# Side-chain swaps in an antibody Fv against an XRE family regulator

The target is a bacterial XRE family transcriptional regulator.

Target sequence: MLDNKISVYRAEKKMTQQELADAVGVSRQTILSIEKNRYNPSLILAIKIAKAVDKPIMDVFDYKEE

Starting Fv, with each chain numbered sequentially: VH: QVQLQQSGAELVKPGASVKLSCKASGYTFTLYKIHWVKQRPGQGLEWIGEIDPFFGTANYNQIFEGKATLTVDKSSTTAYLQLSSLTSEDSAVYYCARPIGFINSADYWGQGTSVTVSS VL: DIVMTQSPSSLTVTAGEKVTMTCKSSQSLYLEELKLSLVTWYQQIPGQPPKLLIYWASKRYSGVPDRFTGSGSGTDFTLTISSVQAEDLAVYYCQNVFQYPLTFGVGTKLELK

The two are predicted to dock like this:
């Protein structure tokens, strides 16, 4: 199970979902799906998202083994 | 409970194709990739590739390009491995596996499907 | 491709002994963003699928007994079993999960005397 705080940290930077999507090279629908726990990003995408919201990757994402 | 249920053993002729299935249950299918792994009798493990069931996109080990094709059917929560132009080198057990989140370490494995290619 | 070199190829030990096996990668598997090395250890009991033991080089998977310890960083990794039990008889595989393709070592077979 991979949870995230993308919406929290994105809002702290005053970024829309579209702006984050543009910054990391995916559709807004992909960002929405990740925020809603409907899609787990690849490690590469997770790193890009964390950099875009200026937070360490393990502050943005929290994994559980199930 | 998470479960990956694989199709039964296959006995096939050289030159034929076979399509193996891996039925996933107990979790949201589109959240996790499915990896495929080959193990020849008495030998080690080879990573064939992975498929992302959300997008239906596969990523292959180059040594299996042209040999293996990975697909999914979201409606039946089933992943498939098709092997073409079979030779004796394709005789093996084939596993499907589910990794942990974006961690490529697989915590759930199917029971394996034995493929025997004999003339 | 990253080559994972496991040694020894086999070990024969007495129950209760400490065993150590190694896995060396042909290049560093350290990911700075996580500050972790992306190496996985599996146990495969004959006739069964592999089971996850250790991920991120040293993190024990849920339900894995404390006698299993993963260690190392960069290119040199070790799996240690502090007191071998009969149910530990298996082949142990390391896997590169740093860079595609996600290559395995050839395995270390553990046997009891």
């Amino acid at each position: 199970m991979l949870d995230n705080k993308i919406s929290v940290y994105r809002a702290e930077k005053k970024m829309t979902q579209q702006e984050l999507a543009d910054a990391v090279g995916v559709s807004r629908q992909t960002i929405l799906s990740i925020e809603k726990n409907r899609y787990n990003p690849s490690l590469i995408l997770a790193i890009k998202i964390a950099k875009a919201v200026d937070k360490p990757i393990m502050d943005v994402f929290d994994y559980k083994e199930e | 409970q998470v479960q990956l249920q694989q199709s039964g053993a296959e006995l096939v002729k050289p030159g034929a194709s076979v399509k193996l299935s891996c039925k996933a249950s107990g979790y949201t299918f589109t959240l996790y990739k499915i990896h495929w792994v080959k193990q020849r009798p008495g030998q080690g493990l080879e990573w064939i590739g992975e498929i992302d069931p959300f997008f239906g996109t596969a990523n292959y080990n180059q040594i299996f390009e042209g040999k293996a094709t990975l697909t999914v059917d979201k409606s039946s929560t089933t992943a498939y491995l098709q092997l073409s132009s079979l030779t004796s080198e394709d005789s093996a057990v084939y596993y499907c596996a589910r990794p942990i989140g974006f961690i490529n370490s697989a915590d759930y494995w199917g029971q394996g499907t034995s493929v025997t290619v004999s003339s | 491709d990253i080559v994972m070199t496991q040694s020894p190829s086999s070990l024969t030990v007495t129950a209760g002994e400490k065993v150590t096996m190694t896995c060396k990668s042909s290049q560093s598997l350290y990911l700075e963003e996580l500050k972790l090395s992306l190496v996985t250890w599996y146990q495969q009991i004959p006739g069964q699928p592999p089971k996850l033991l250790i991920y991120w080089a040293s993190k024990r998977y849920s339900g894995v007994p404390d006698r299993f310890t993963g260690s190392g960083s960069g290119t040199d990794f070790t799996l240690t079993i502090s007191s071998v039990q009969a149910e530990d008889l298996a082949v142990y595989y390391c896997q590169n999960v740093f860079q595609y393709p996600l290559t395995f070592g050839v395995g270390t077979k553990l046997e009891l005397k």

All structures and changes in binding described here are computed predictions, not measurements.

## Heavy CDR3 and the light-chain framework

Step 1 combines heavy F55Q + F102M with light Y55P. Heavy Phe55 rests on target Tyr39, heavy Phe102 sits among target Leu2, Ser42, Leu43, Ala46 and Phe61, and light Tyr55 packs and hydrogen-bonds with target Tyr63 and Glu65. The set is expected to reduce affinity sharply. Heavy Gln55 trades packing for a hydrogen bond, heavy Met102 retains only target Leu2 and Leu43, and light Pro55 disengages. Lost aromatic packing is a plausible cause.

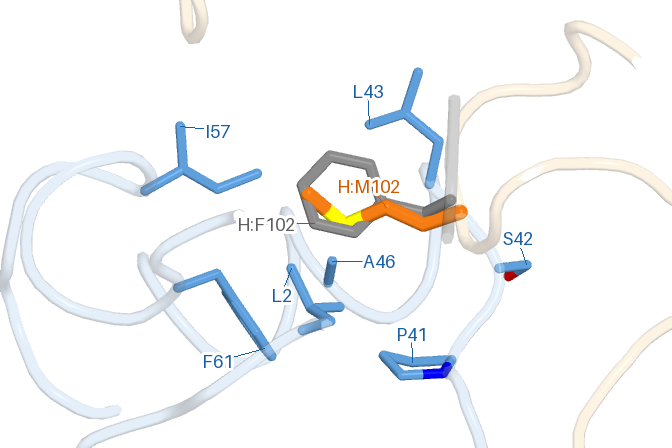
Heavy F102M near target Leu2, Leu43 and Phe61, with the old side chain gray, the new one orange and target residues blue. These views use one predicted model apiece and draw its polar contacts as dashes; the discussion ignores those that don't recur across predictions.

Step 2 returns to the start with heavy R98K + I103Y and light L34N + Y55T. Heavy Arg98 forms a salt bridge with target Glu66, heavy Ile103 contacts target Tyr63, light Leu34 covers target Ile57 and Met58, and light Tyr55 holds target Tyr63 and Glu65. These swaps are predicted to be severely damaging. No reliable pose emerges, although polar asparagine would seem a poor partner for isoleucine and methionine.

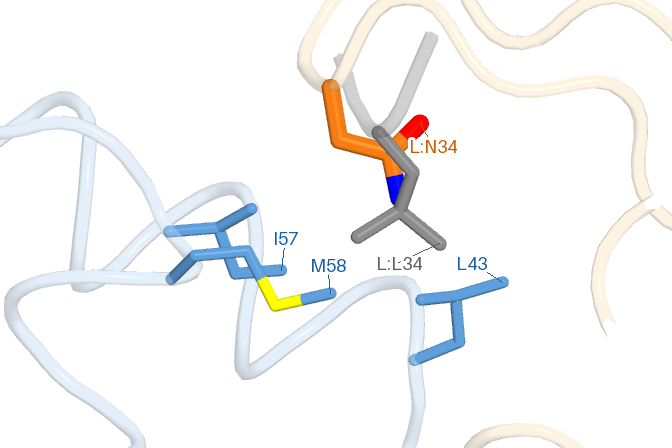
Light L34N beside target Leu43, Ile57 and Met58.

## The heavy-chain loops around target Tyr39

Step 3 applies heavy L31K + F55H + G101A and light Y61P. Heavy Leu31 lies against target Arg38 and Tyr39, with a backbone hydrogen bond to target Asn40. Heavy Phe55 contacts target Tyr39, heavy Gly101 grazes target Asn40, and light Tyr61 rests on target Glu65. The combination is expected to enhance affinity and becomes the working design.

Heavy Lys31 now runs along target Asn37 to Asn40, hydrogen-bonding at both ends. Heavy His55 keeps the ring packing and adds hydrogen bonds to target Thr30 and Tyr39, while heavy Ala101 reaches target Leu2. These gains apparently outweigh the weaker contact of light Pro61 with target Glu65.

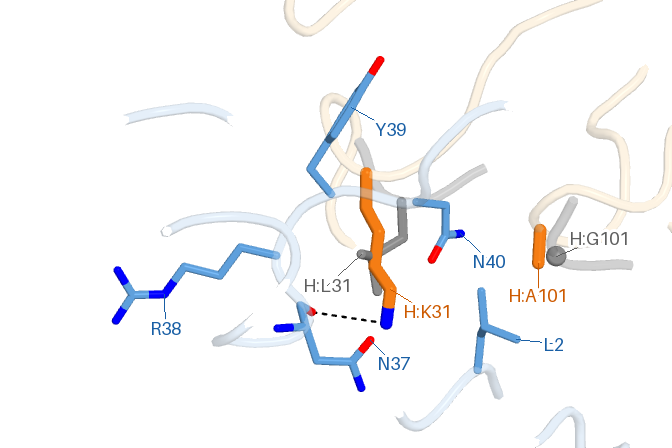
Heavy L31K + G101A with target Leu2 and Asn37 to Asn40.

Step 4 tests heavy K31W + Y32S and light E33W. Heavy Lys31 spans target Asn37 to Asn40, heavy Tyr32 brushes target Asn40, and light Glu33 contacts target Ile47 and pairs with target Lys51. A large reduction in affinity is expected. Both tryptophans pack against the target, but the hydrogen bonds to target Asn37 and the salt bridge to target Lys51 vanish, and heavy Ser32 has no lasting contact. Bulk seems not to replace polar pairing here.

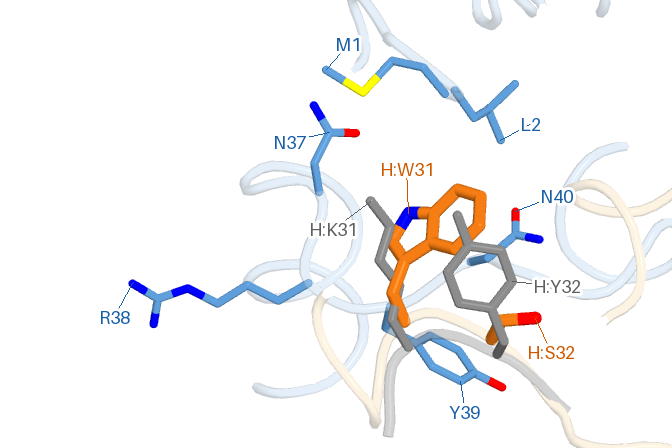
Heavy K31W + Y32S near target Met1 and Asn37 to Asn40.

Step 5 makes heavy K31S + F54Y + A101T + F102Y. Heavy Lys31 holds the target's Asn37 loop, heavy Phe54 covers target Ser33 and Tyr39, and heavy Ala101 and Phe102 meet target Leu2, the latter also its nonpolar neighbors. The result is predicted to be highly damaging. Every swap introduces a hydroxyl, which is costly to bury unpaired, but the pose is too uncertain to establish a cause.

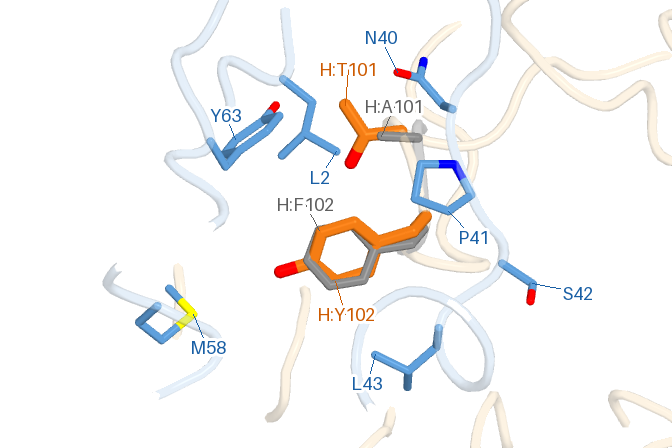
Heavy F102Y + A101T near target Leu2, Ser42 and Leu43.

In step 6, heavy F54Y + I103Q accompany light Y55K + P61T. Heavy Phe54 lies on target Ser33 and Tyr39, heavy Ile103 and light Tyr55 pack against target Tyr63, and light Pro61 skims target Glu65. Affinity is expected to fall steeply. Heavy Tyr54 adds a hydrogen bond to target Ser33, and light Lys55 bonds to target Tyr63 and Glu65. However, neither heavy Gln103 nor light Lys55 packs well on target Tyr63, suggesting that this ring needs nonpolar cover.

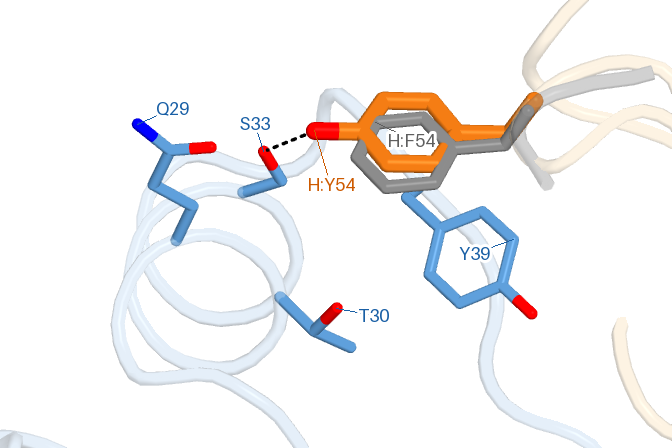
Heavy F54Y beside target Thr30, Ser33 and Tyr39.

Step 7 introduces heavy K31S + D52M + F54T + F102K. Heavy Lys31, Asp52 and Phe54 all touch target Tyr39, the aspartate through a hydrogen bond, while heavy Phe102 occupies the patch around target Leu43. This is predicted to be very damaging. No dependable complex is obtained; stripping the partners of target Tyr39 while placing a charge in a hydrophobic site could explain why.

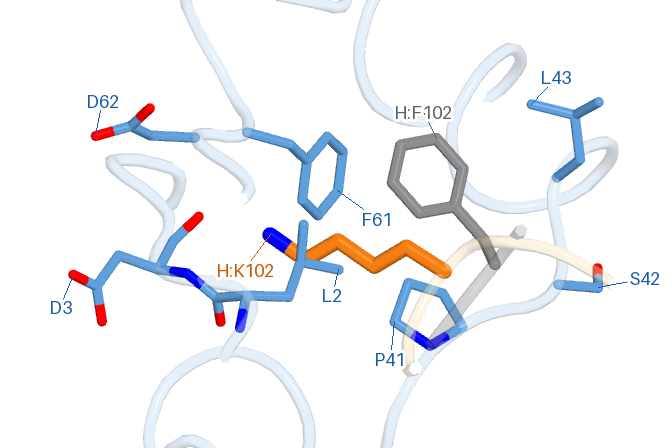
Heavy F102K, overlaid on the working design's pose, near target Leu2, Leu43 and Phe61.

Step 8 pairs heavy K31F + A101L, replacing the lysine bonded to target Asn37 and the alanine against target Leu2. The pair is expected to reduce affinity greatly. Heavy Phe31 still packs along the loop but makes no hydrogen bond to target Asn37. Heavy Leu101 adds contact with target Asn40, and heavy Asp52 loses target Tyr39. The larger side chains may disturb the fit of neighboring loops.

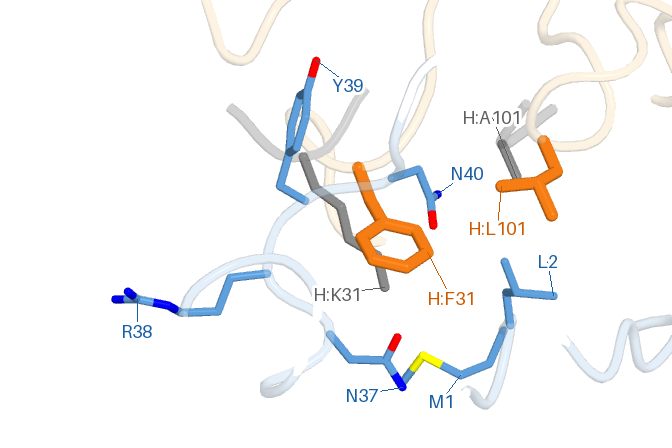
Heavy K31F + A101L with target Leu2 and Asn37 to Asn40.

Step 9, heavy K31L + H55F + A101G, restores the starting residues at positions that contact target Asn37, Thr30 and Leu2, respectively, among others. The reversal is predicted to be strongly damaging. All of those contacts disappear, though packing on target Tyr39 remains. Since light Pro61 is retained, the benefit of step 3 appears to depend on the heavy-chain swaps as a group.

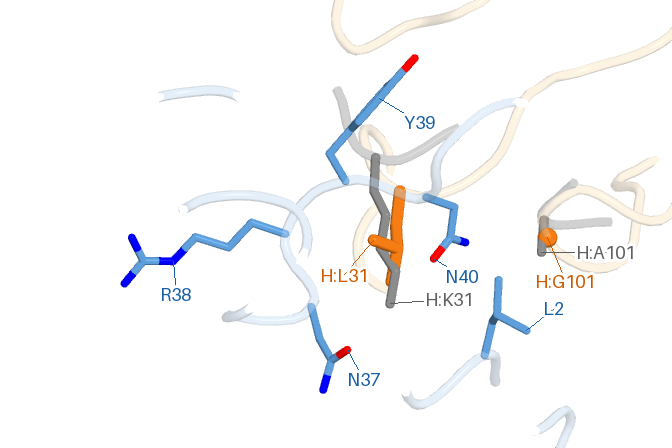
Heavy K31L + A101G beside target Leu2 and Asn37 to Asn40.

Step 10 is heavy D52G + F54D. Both original residues pack on target Tyr39; heavy Asp52 also hydrogen-bonds to it, and heavy Phe54 reaches target Ser33. A major reduction in affinity is expected. Neither replacement holds the target, the pose moves, and heavy Lys31 and His55 lose contacts too. The original pair probably anchors this side of the interface.

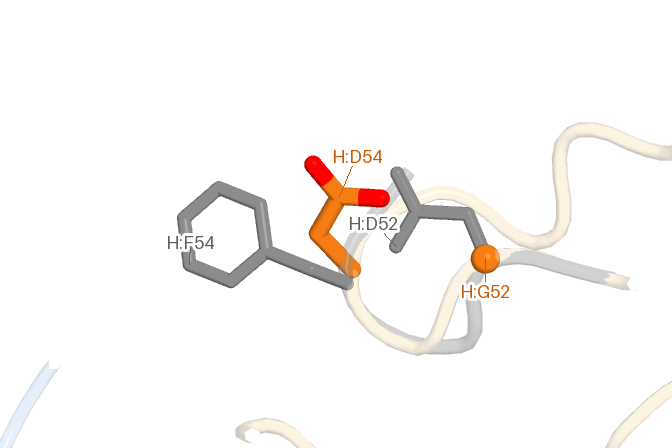
Heavy F54D + D52G, with the earlier binder overlaid on the new pose and no target residue close enough to draw.

## Light CDR2 and the target's acidic tail

Step 11 joins heavy K33H + P99V with light S62R. Heavy Lys33 grazes target Ser42, heavy Pro99 has no stable contact, and light Ser62 hydrogen-bonds to target Glu65 through both backbone and side chain. The set is predicted to be advantageous and is carried forward.

Light Arg62 keeps only the backbone bond, heavy His33 skims target Tyr39, and heavy Val99 stays clear. Elsewhere, heavy Phe54 and His55 settle onto target Thr30, and heavy Ala101 moves from target Leu2 to Ser42. The swapped residues' own contacts do not explain the gain, which may reflect loop adjustment or positive charge near the acidic tail.

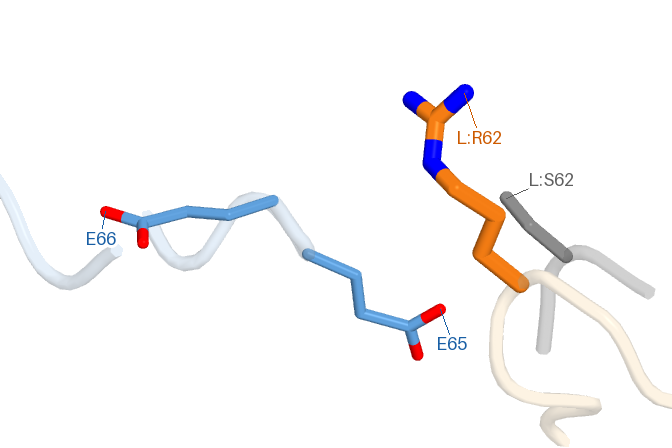
Light S62R beside target Glu65 and Glu66.

Step 12 makes light E32S + P61H, where the glutamate has no persistent contact and the proline only brushes target Glu65. The pair is predicted to be tolerated, with essentially unchanged affinity, and the working design stands. Light His61 packs and hydrogen-bonds with target Glu65, while light Ser32 remains unengaged. An added bond at an exposed site may be worth little, or the swaps may offset each other.

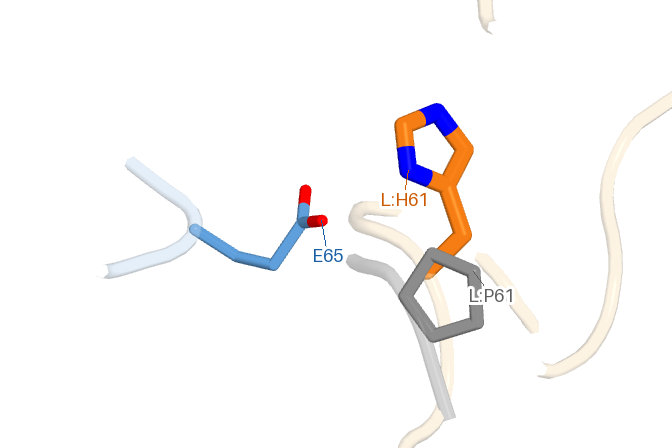
Light P61H beside target Glu65.

## The hydrophobic patch and its borders

Step 13 combines heavy F102H with light P61S. Heavy Phe102 now contacts target Leu2, Leu43, Ala46, Ile57, Phe61 and Tyr63, with a backbone bond to target Pro41; light Pro61 skims target Glu65. The change is expected to reduce affinity. Heavy His102 keeps only target Tyr63, which heavy Ile100 and Ile103 release, and light Ser61 grazes target Glu66. A polar ring seems ill suited to this patch.

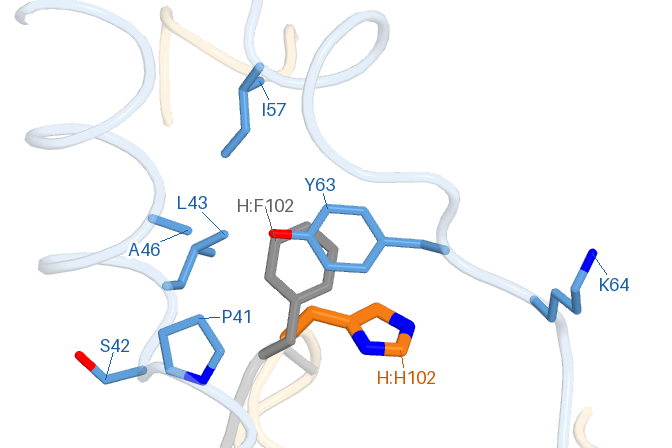
Heavy F102H near target Leu43, Ala46, Ile57 and Tyr63.

Step 14, heavy A101S + F102L, alters the alanine on target Ser42 and the phenylalanine filling the patch. It is predicted to be severely damaging. Heavy Ser101 gains a hydrogen bond to the backbone of target Pro41, but heavy Leu102 reaches only target Leu2. Hydrophobicity alone appears insufficient without the phenyl ring's shape.

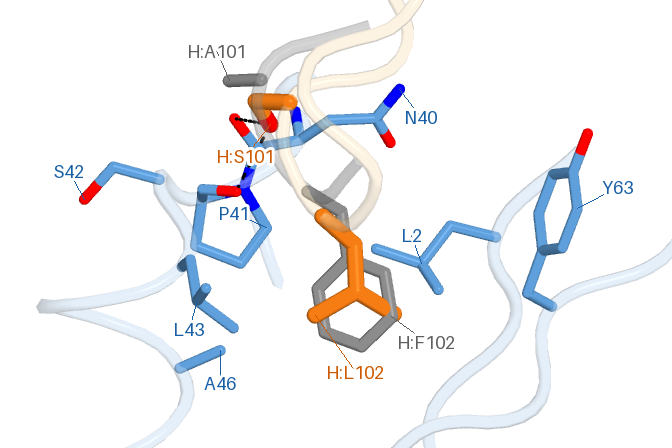
Heavy F102L + A101S near target Leu2, Pro41, Ser42 and Leu43.

Step 15 tests heavy K31H and light R62Y. Heavy Lys31 bonds to the backbone of target Asn37 and packs from Arg38 to Asn40, while the backbone of light Arg62 bonds to target Glu65. Affinity is expected to decline. Heavy His31 bonds to target Arg38 and Asn40 but packs only on the former, and light Tyr62 adds packing on target Glu65 and Glu66. Shorter reach or lost positive charge may be responsible.

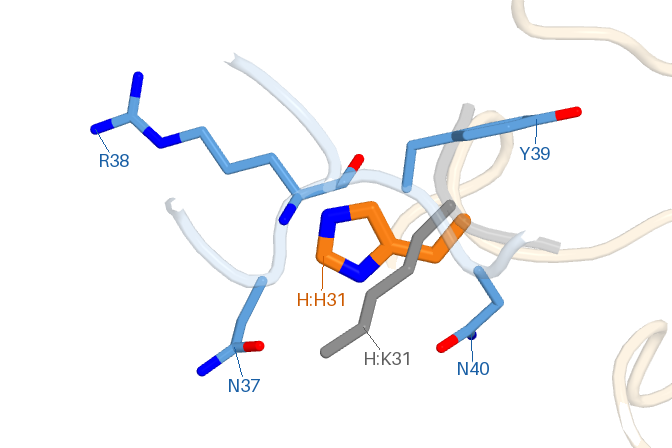
Heavy K31H beside target Asn37 to Asn40.

Step 16 applies heavy F54V + F102W and light L34I + P61V. Heavy Phe54 covers target Thr30, Ser33 and Tyr39, and heavy Phe102 fills the patch. Light Leu34 contacts target Leu43, Ile57 and Met58, and light Pro61 grazes target Glu65. The set is expected to reduce affinity drastically.

The pose shifts, with heavy Trp102 leaving target Leu2, Leu43 and Ala46 for Asn40, Pro41 and Asp62. Heavy Val54 scarcely reaches target Tyr39, light Ile34 gives up target Leu43 and Met58, and light Val61 meets target Tyr63. Tryptophan may be too large for its site, and valine too small at heavy position 54.

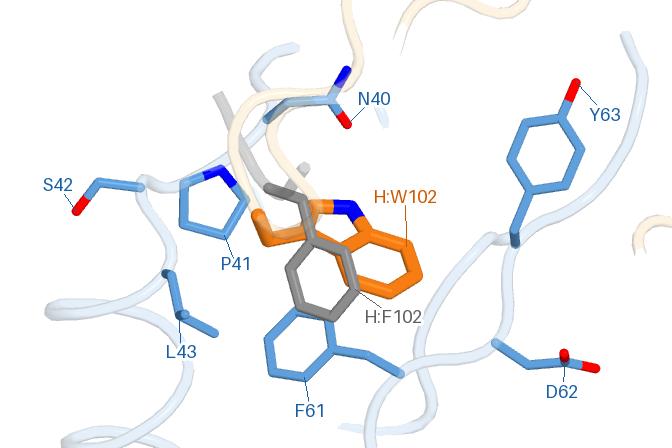
Heavy F102W near target Asn40, Pro41, Phe61 and Tyr63.

Step 17 pairs heavy N104P with light P61H. Heavy Asn104 has no steady partner on the target, and light Pro61 lightly touches target Glu65. The pair is predicted to be advantageous and is kept. Light His61 again packs and hydrogen-bonds with target Glu65. Heavy Pro104 makes no lasting contact, but nearby heavy Ala101 gains a backbone bond to target Leu43. Because the histidine brought no net gain in step 12, proline may help by stiffening heavy CDR3, although neither swap is tested alone.

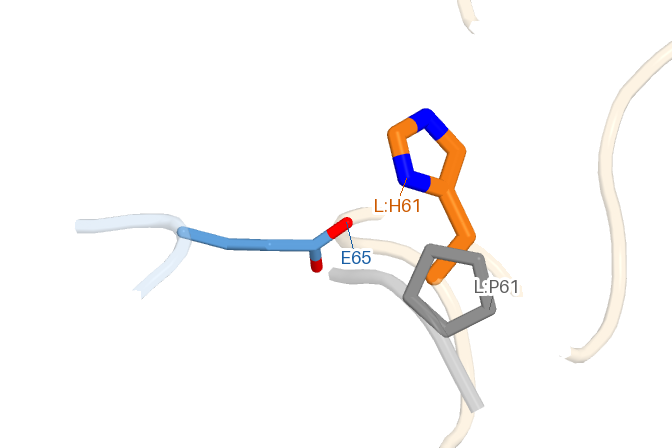
Light P61H next to target Glu65.

## What the target asks of a binder

The best design is that of step 17, carrying heavy L31K + K33H + F55H + P99V + G101A + N104P and light Y61H + S62R. Its interface is confidently modelled, and the swaps together are expected to enhance affinity greatly over the start.

Final sequence: VH: QVQLQQSGAELVKPGASVKLSCKASGYTFTKYHIHWVKQRPGQGLEWIGEIDPFHGTANYNQIFEGKATLTVDKSSTTAYLQLSSLTSEDSAVYYCARVIAFIPSADYWGQGTSVTVSS VL: DIVMTQSPSSLTVTAGEKVTMTCKSSQSLYLEELKLSLVTWYQQIPGQPPKLLIYWASKRHRGVPDRFTGSGSGTDFTLTISSVQAEDLAVYYCQNVFQYPLTFGVGTKLELK

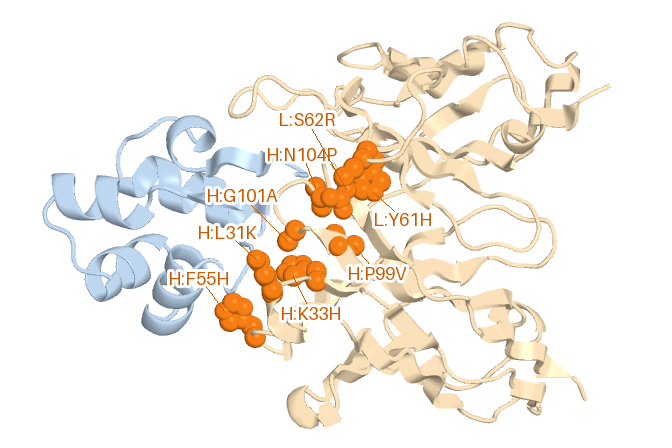
The final complex, with the target pale blue, the binder pale orange and side chains that differ from the start as orange spheres.

The predictions favor phenylalanine at heavy 102, against target Leu2, Leu43, Ala46, Ile57 and Phe61, with a small alanine at heavy 101 and light Leu34 extending the nonpolar cover. Around target Tyr39 they favor heavy Asp52 as a hydrogen-bond partner, Phe54 for packing and His55 for both. Heavy Lys31 supplies a long side chain that lies along the target loop and bonds to its Asn37. Target Tyr63 is best covered by heavy Ile100 and Ile103 and light Tyr55 and Trp56, while target Glu65 accommodates light His61 and Arg62.

Most swaps come in groups, so individual assignments remain inferences. Even so, the predictions argue against replacing heavy Phe102 or Lys31, shrinking the residues around target Tyr39, or trading nonpolar packing on target Tyr63 for polar contacts.